A binder for the IPT/TIG domain-containing protein from Streptomyces must recognize a surface built largely of β-strands. Their edges offer backbone groups that need partners in precise register, while their faces mix nonpolar side chains with hydroxyl and charged groups that are costly to strip of water.

The target sequence is: MALAGAAGPVTLTVTTPGDTSTLQRAYFHVNTPVLIGVAPPSGPLSGGNTVTLTGVHLIEATAVRFGTTAATAFTVVSDTRITAVVPAGVAGPTGVTVTTAGGTSNAVSYLYLPAPSSRL

The starting minibinder, of 89 residues, is: DFLFNFLKKKLMENKKMTLTIPDPNAKMILKAIIIHLLRFMFGDDVPITNTPIKDGAKIEAESKGKYKVTAIVKDDGTAVVEREEIKKQ

Co-folded model of the target and the binder:
Amino acid sequence: MALAGAAGPVTLTVTTPGDTSTLQRAYFHVNTPVLIGVAPPSGPLSGGNTVTLTGVHLIEATAVRFGTTAATAFTVVSDTRITAVVPAGVAGPTGVTVTTAGGTSNAVSYLYLPAPSSRL
Amino acid sequence: DFLFNFLKKKLMENKKMTLTIPDPNAKMILKAIIIHLLRFMFGDDVPITNTPIKDGAKIEAESKGKYKVTAIVKDDGTAVVEREEIKKQ
């Protein structure tokens, strides 16, 4: 695993009306995120609810995942806070991670609650 | 930073630009470039929303009273970035 991360180097072509430019070896530094917690830490397995992820180095997040499933949407509010729409999942605990070009965070636990069974 | 000054200049001059990377992992790299550009342009106080779509993602940021930038990043290694003025009636 690489140290605190970097995006690139890559060749990037930029096209605008009437012009095309190619940049060789595009490269920049992006920190690896760290997650502290998720609140609320549980919710329905149908998803659609919103949670807040707290951490550091979140400012350039490119992905949020609940297990292997991408969040339905997420908004990076600050370097320390993301709000995410929880995707549908299966009952039980899953790990939530945030990814930047610098790498993927540690997991924080989120619990998908089982669907209510018969009202007995 | 030469890269992000160059990209900002192109977007501010043209309202629309297309980014292409031939690397098969281009989606993640394009998303990273776009996110970094938006932070470079708007700072850390403007929320950035990422919404997965079919075969890609939509990335949006809006600076109150100025303009909105929307990027559509496709899994094929292209991204279209558009800037539009915000009008309130």
């Amino acid at each position: 695993m690489a140290l605190a991360g970097a995006a690139g180097p890559v060749t990037l072509t930029v096209t605008t009306p009437g012009d095309t430019s190619t940049l060789q070896r595009a490269y920049f530094h992006v920190n690896t995120p760290v997650l502290i917690g998720v609140a609320p830490p549980s919710g329905p397995l149908s998803g659609g609810n919103t949670v807040t992820l707290t951490g550091v180095h979140l400012i350039e997040a490119t992905a949020v995942r609940f297990g292997t499933t991408a969040a339905t949407a997420f908004t990076v509010v600050s370097d320390t806070r993301i709000t995410a729409v929880v995707p549908a999942g299966v009952a039980g605990p899953t790990g939530v991670t945030v990814t930047t070009a610098g790498g993927t965070s540690n997991a924080v636990s989120y619990l998908y609650l089982p669907a209510p069974s018969s009202r007995l | 930073d030469f890269l992000f000054n160059f990209l900002k200049k192109k977007l501010m001059e043209n309202k629309k630009m297309t980014l292409t990377i031939p690397d098969p992992n281009a989606k993640m790299i394009l998303k990273a470039i776009i996110i970094h550009l938006l932070r470079f342009m708007f700072g850390d106080d403007v929320p950035i929303t990422n919404t997965p779509i079919k075969d890609g993602a939509k990335i949006e940021a809006e600076s109150k009273g100025k303009y909105k930038v929307t990027a559509i990043v496709k899994d094929d290694g292209t991204a279209v970035v558009e800037r539009e003025e915000i009008k309130k009636q």

All structures and outcomes here are computed, and none has been tested by experiment.

The binder's first strand pairs with target Thr13 and Thr15, and its second with target Phe74 and Val76. Its first helix covers target Leu12 and Val14, while the second lies against target Phe28, Ile59 and Glu60. Each mutant is made from, and compared with, the best design so far, called the template. Substitutions are always in the binder.

According to the model, glutamate in place of Ile33, together with valine in place of Asp44, probably impairs recognition severely. Ile33, in the second helix, packs against target Leu12 and Phe28; glutamate trades these contacts for a salt bridge with target Arg25. In the loop, Val44 only grazes target Ile59, against which aspartate rested. The salt bridge may be poor compensation for lost packing, but either substitution could be responsible.

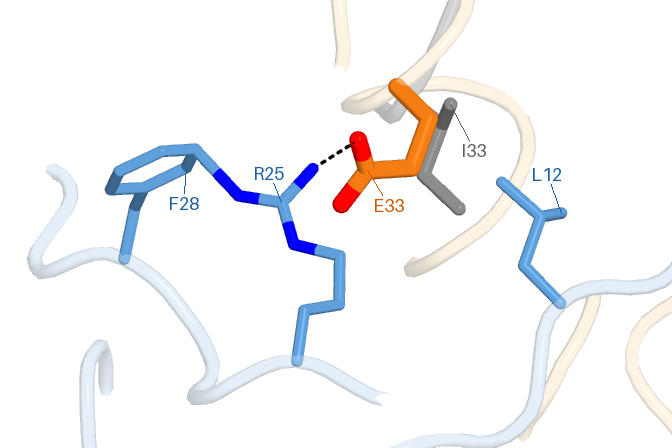
Glutamate in place of Ile33 near target Leu12, Arg25 and Phe28, with the old side chain gray, the new orange and target residues blue. Dashes in these pictures mark polar contacts in a single prediction; the discussion ignores those that don't recur across predictions.

With isoleucine introduced in place of Asn50, the predicted affinity rises. This second-strand position keeps its backbone hydrogen bond and packing with target Phe74, but gives up a hydrogen bond to the backbone of target Thr62. Isoleucine favors strands and is easier to bury than an amide, which may outweigh that loss. The mutant becomes the template.

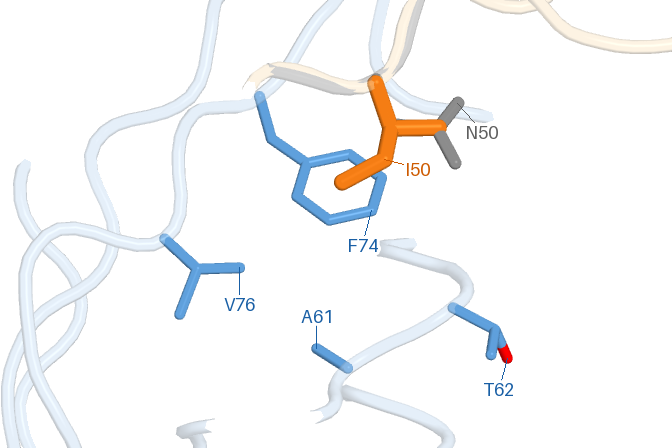
Isoleucine in place of Asn50, with target Ala61, Thr62, Phe74 and Val76.

Leucine in place of Ala32 is predicted to give a much looser complex than the template does. Alanine sits against target Phe28, and leucine reaches Val30 and Glu60 as well. However, binder Lys31 and Ile35 lose interactions with target Thr62, suggesting that the extra bulk displaces the second helix.

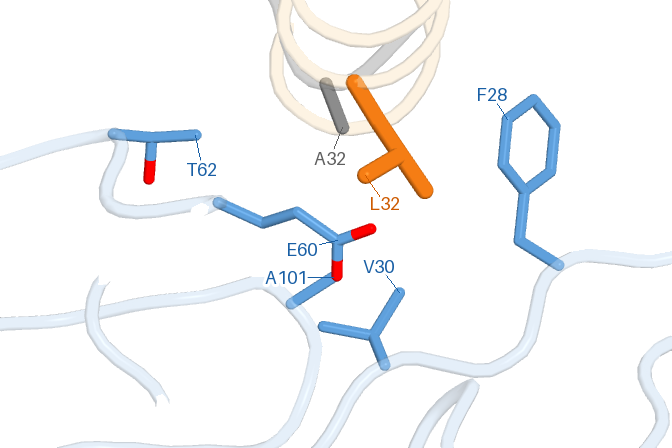
Leucine in place of Ala32, with target Phe28, Val30, Glu60, Thr62 and Ala101.

For leucine in place of Lys10, predicted binding holds steady. This first-helix residue still lies against target Thr16, but exchanges a salt bridge with target Asp19 for contact with target Val14. The ion pair appears replaceable, and the template is retained.

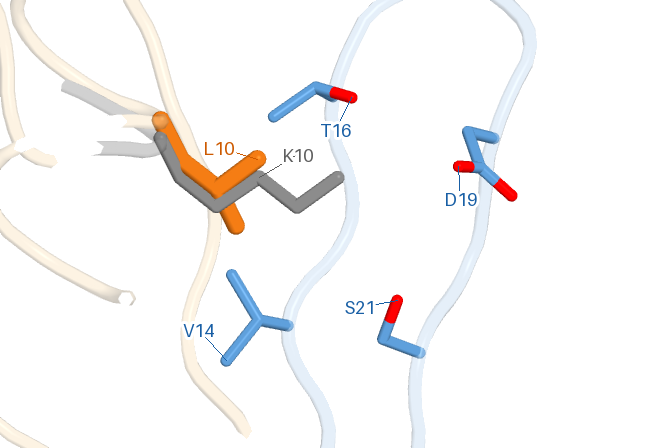
Leucine in place of Lys10, with target Val14, Thr16, Asp19 and Ser21.

Valine in place of Leu7, combined with leucine in place of Thr18, leaves the binder predicted to be on par with the template. The shorter Val7 scarcely reaches target Leu12 and Val14, whereas Leu18 adds packing to its backbone hydrogen bond with target Thr15. The effects may cancel, or both may be small. Neither substitution is kept.

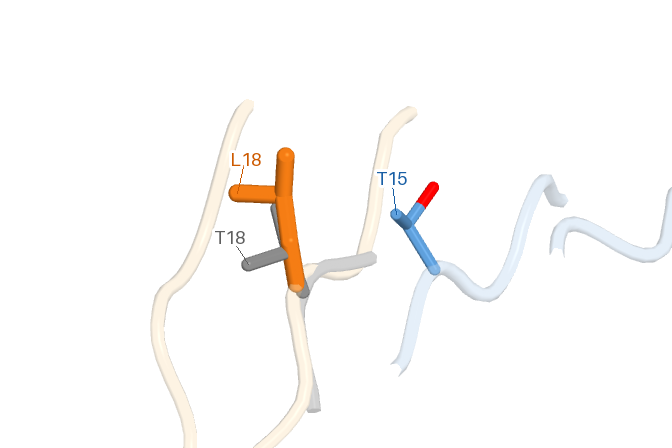
Leucine in place of Thr18, with target Thr15.

With lysine in place of Leu19, the target is expected to be engaged less well. Leucine, on the first strand, packs against target Val14; lysine finds no lasting partner. The binder shifts, and its Leu3 and Phe6 lose contacts, which suggests that Leu19 helps seat the neighboring helix.

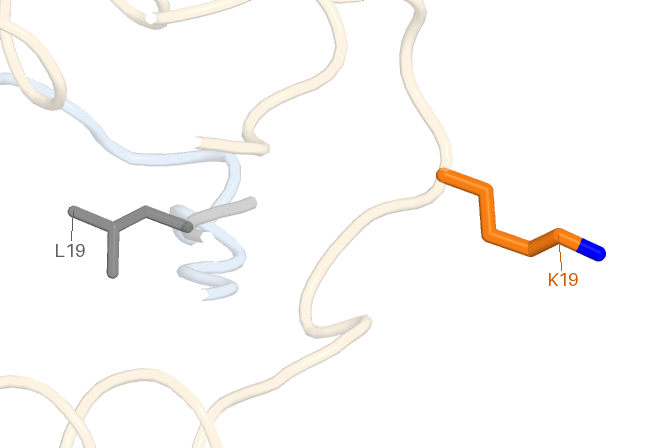
Lysine in place of Leu19, with the old binder superimposed on the new pose and no target residue near enough to draw.

By the model's estimate, arginine in place of Lys10, with histidine in place of Lys16, probably leaves recognition intact. Arginine preserves the positive charge, the salt bridge to target Asp19 and the packing on target Thr16. Position 16 only brushes target Thr16 and Pro17 in either form. The template is unchanged.

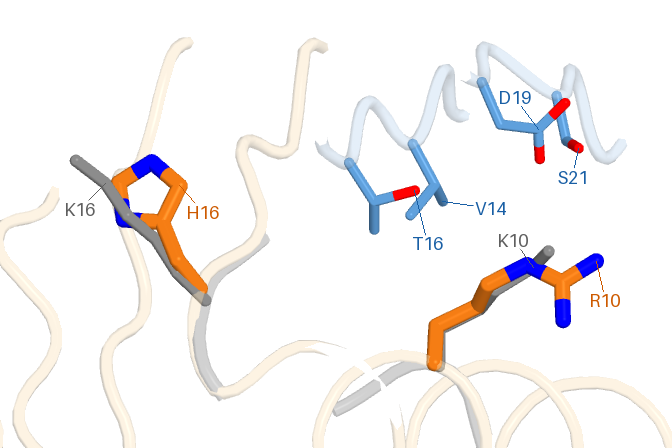
Arginine in place of Lys10 and histidine in place of Lys16, with target Val14, Thr16, Asp19 and Ser21.

When glutamine is introduced in place of Pro52, the computed affinity rises. Proline, which has no amide hydrogen to donate, only skims target residues 70 to 73. Glutamine makes a backbone hydrogen bond with target Thr72 and packs against target Ala70. The gain plausibly comes from extending the strand pairing, and this mutant becomes the template.

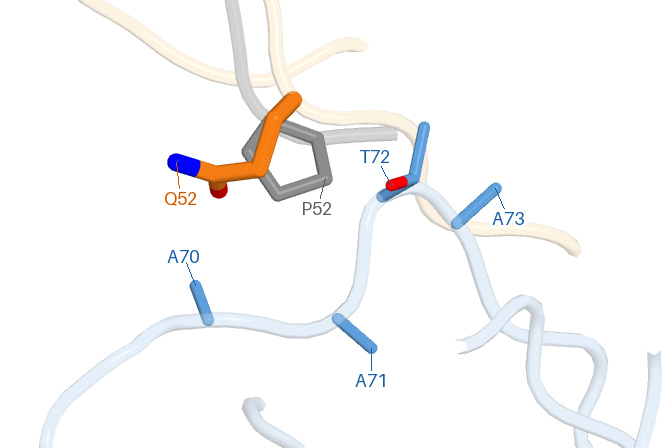
Glutamine in place of Pro52, with target Ala70, Ala71, Thr72 and Ala73.

Tyrosine in place of Thr49 is expected to loosen the complex. Threonine, on the second strand, forms a hydrogen bond with target Thr75, whereas tyrosine merely packs against it. Tyrosine's hydroxyl is presumably too far from the backbone to serve the same purpose.

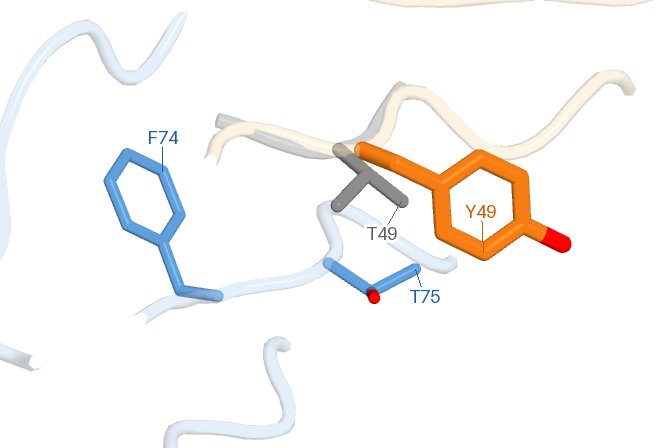
Tyrosine in place of Thr49, with target Phe74 and Thr75.

For tyrosine in place of His36, together with serine in place of Thr51, predicted binding deteriorates sharply. Tyr36 keeps the second helix's contacts with target Phe28 and Glu60 and adds Val30, but forfeits histidine's hydrogen bond to Glu60. Ser51 still meets target Ala73. Leaving the carboxylate without its partner is a plausible cause, although the serine may contribute.

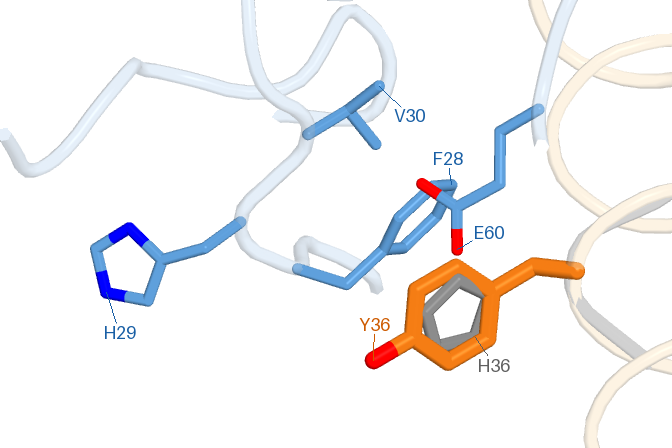
Tyrosine in place of His36, with target Phe28, His29, Val30 and Glu60.

In terms of predicted binding, tyrosine in place of Asp44 makes the binder about equal to the template. Both side chains rest against target Ile59, so this loop position does not seem to require a negative charge. Aspartate is retained.

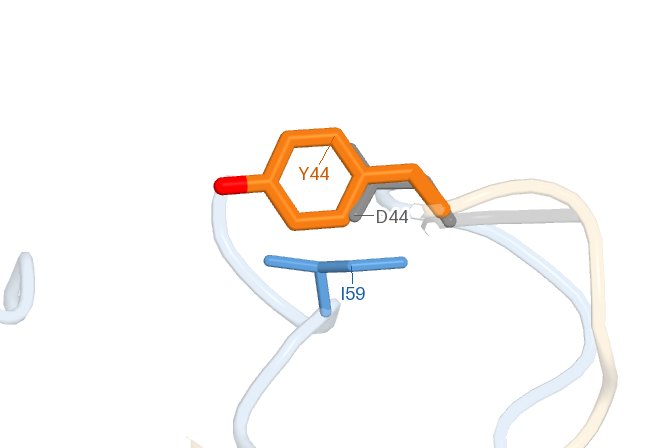
Tyrosine in place of Asp44, with target Ile59.

With proline in place of Asp44, the target is predicted to be engaged far less well. Contact with target Ile59 becomes marginal. That alone seems too little to explain so large an effect, and proline's ring may also distort the loop.

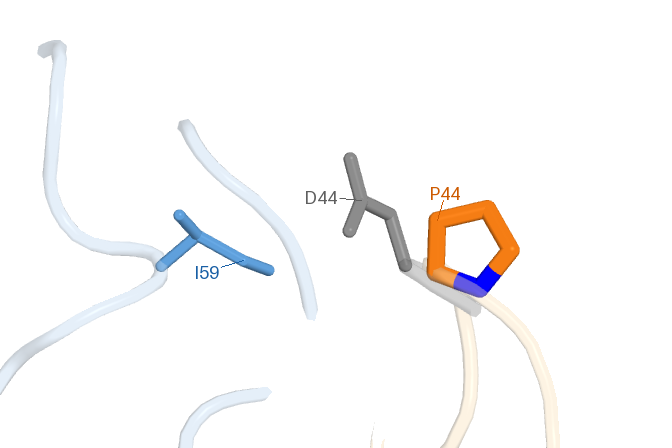
Proline in place of Asp44, with target Ile59.

The model indicates that arginine in place of Lys16 probably preserves recognition. Like lysine and histidine, arginine hardly reaches target Thr16 and Pro17, consistent with a peripheral position. The substitution is not kept.

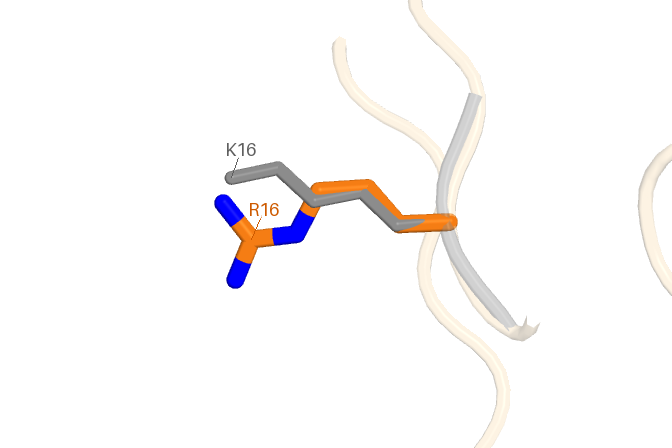
Arginine in place of Lys16, with no target residue near enough to draw.

With asparagine introduced in place of Thr18 and lysine in place of Arg39, the predicted affinity falls steeply. Asn18 maintains the backbone pairing with target Thr15. Lys39, in the second helix, still packs against target Ile59 but lacks arginine's hydrogen bonding to the target backbone. The guanidinium group's reach and geometry may matter more than its charge, though asparagine's low preference for strands could share the blame.

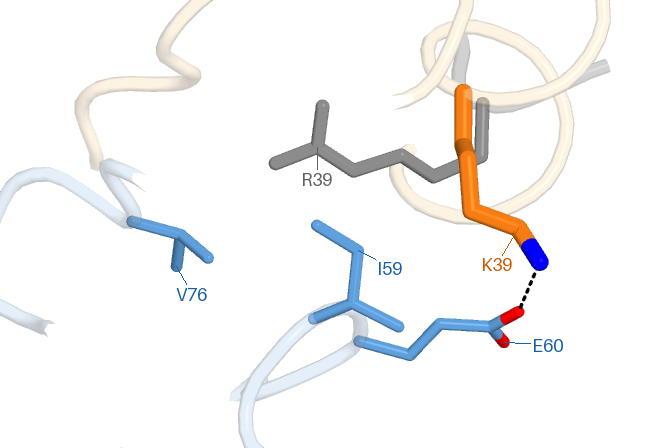
Lysine in place of Arg39, with target Ile59, Glu60 and Val76.

The mutant with proline in place of Leu19 is predicted to bind more loosely than the template. As with lysine, the contact with target Val14 disappears and the binder shifts, here costing first-helix contacts at Leu3, Phe4 and Phe6. Both results point to a need for leucine's nonpolar packing, and proline may additionally disrupt the strand.

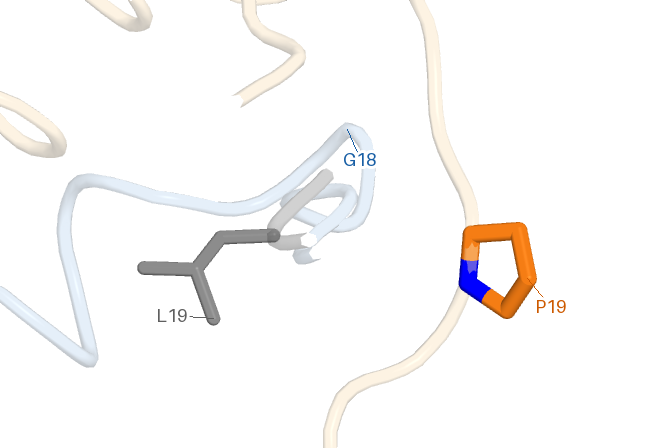
Proline in place of Leu19 near target Gly18, with the old binder superimposed on the new pose.

For serine in place of Asp1, together with arginine in place of His36, predicted binding improves. Position 1 makes no lasting target contact in either form. Arg36 retains the packing on target Phe28 and Glu60, forms a salt bridge with Glu60 and donates a hydrogen bond to the backbone of target His29. Arginine is thus the likelier source of the gain, although it is not tested alone. Both substitutions enter the template.

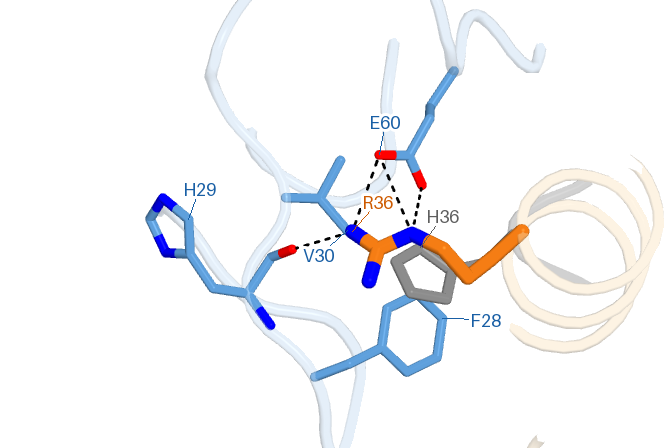
Arginine in place of His36, with target Phe28, His29, Val30 and Glu60.

Glutamate in place of Asp44 makes the binder markedly inferior in predicted binding. The charge is conserved, yet contact with target Ile59 dwindles, and binder Ile35 loses its packing on target Glu60. The contacts do not fully explain the size of the effect, although every variant that fares badly here loosens the contact with Ile59.

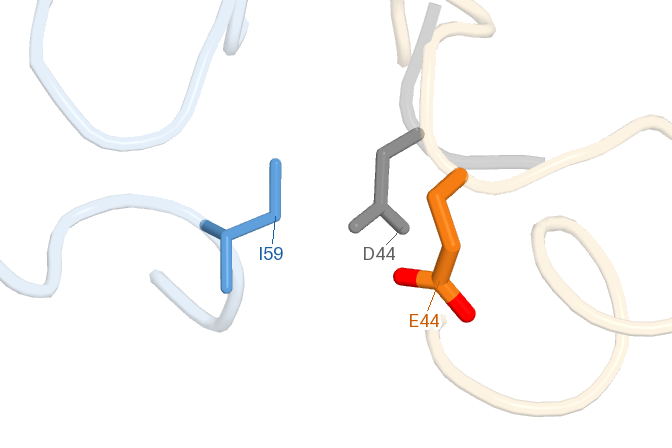
Glutamate in place of Asp44, with target Ile59.

The best design carries serine in place of Asp1, arginine in place of His36, isoleucine in place of Asn50 and glutamine in place of Pro52. Its modelled interface is a confident one, and it is predicted to bind far better than the starting design.

Its sequence is: SFLFNFLKKKLMENKKMTLTIPDPNAKMILKAIIIRLLRFMFGDDVPITITQIKDGAKIEAESKGKYKVTAIVKDDGTAVVEREEIKKQ

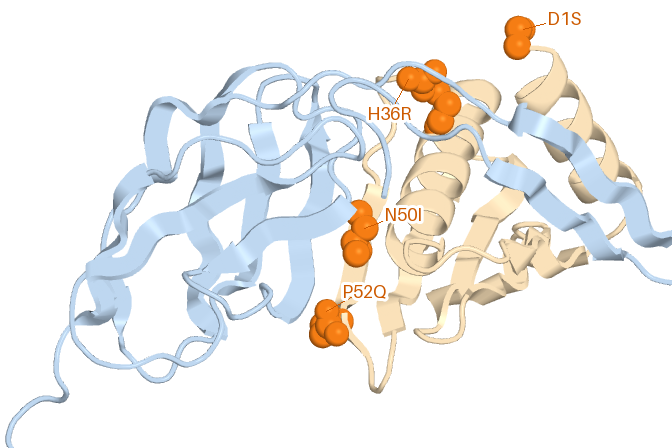
The final complex, with the target pale blue, the binder pale orange and side chains that differ from the start as orange spheres.

For this target, the predictions favor a binder that pairs with both strand edges and fills the space between them without crowding. Binder positions 18 and 20 bond to the backbone of target Thr15 and Thr13, and positions 48, 50 and 52 to target Val76, Phe74 and Thr72. Isoleucine suits position 50, threonine at 49 supplies a hydrogen bond, and glutamine at 52 pairs where proline does not. Nonpolar Leu19, and probably Ile33, should cover the target patch formed by Leu12, Val14 and Phe28, with a small residue at binder position 32. Arginines at 36 and 39 appear best suited to target Glu60 and the nearby backbone, while aspartate or tyrosine at 44 maintains contact with target Ile59. Binder positions 10 and 16 tolerate the substitutions tried. The predictions disfavor lysine or proline at 19, leucine at 32, tyrosine at 49, and proline or glutamate at 44.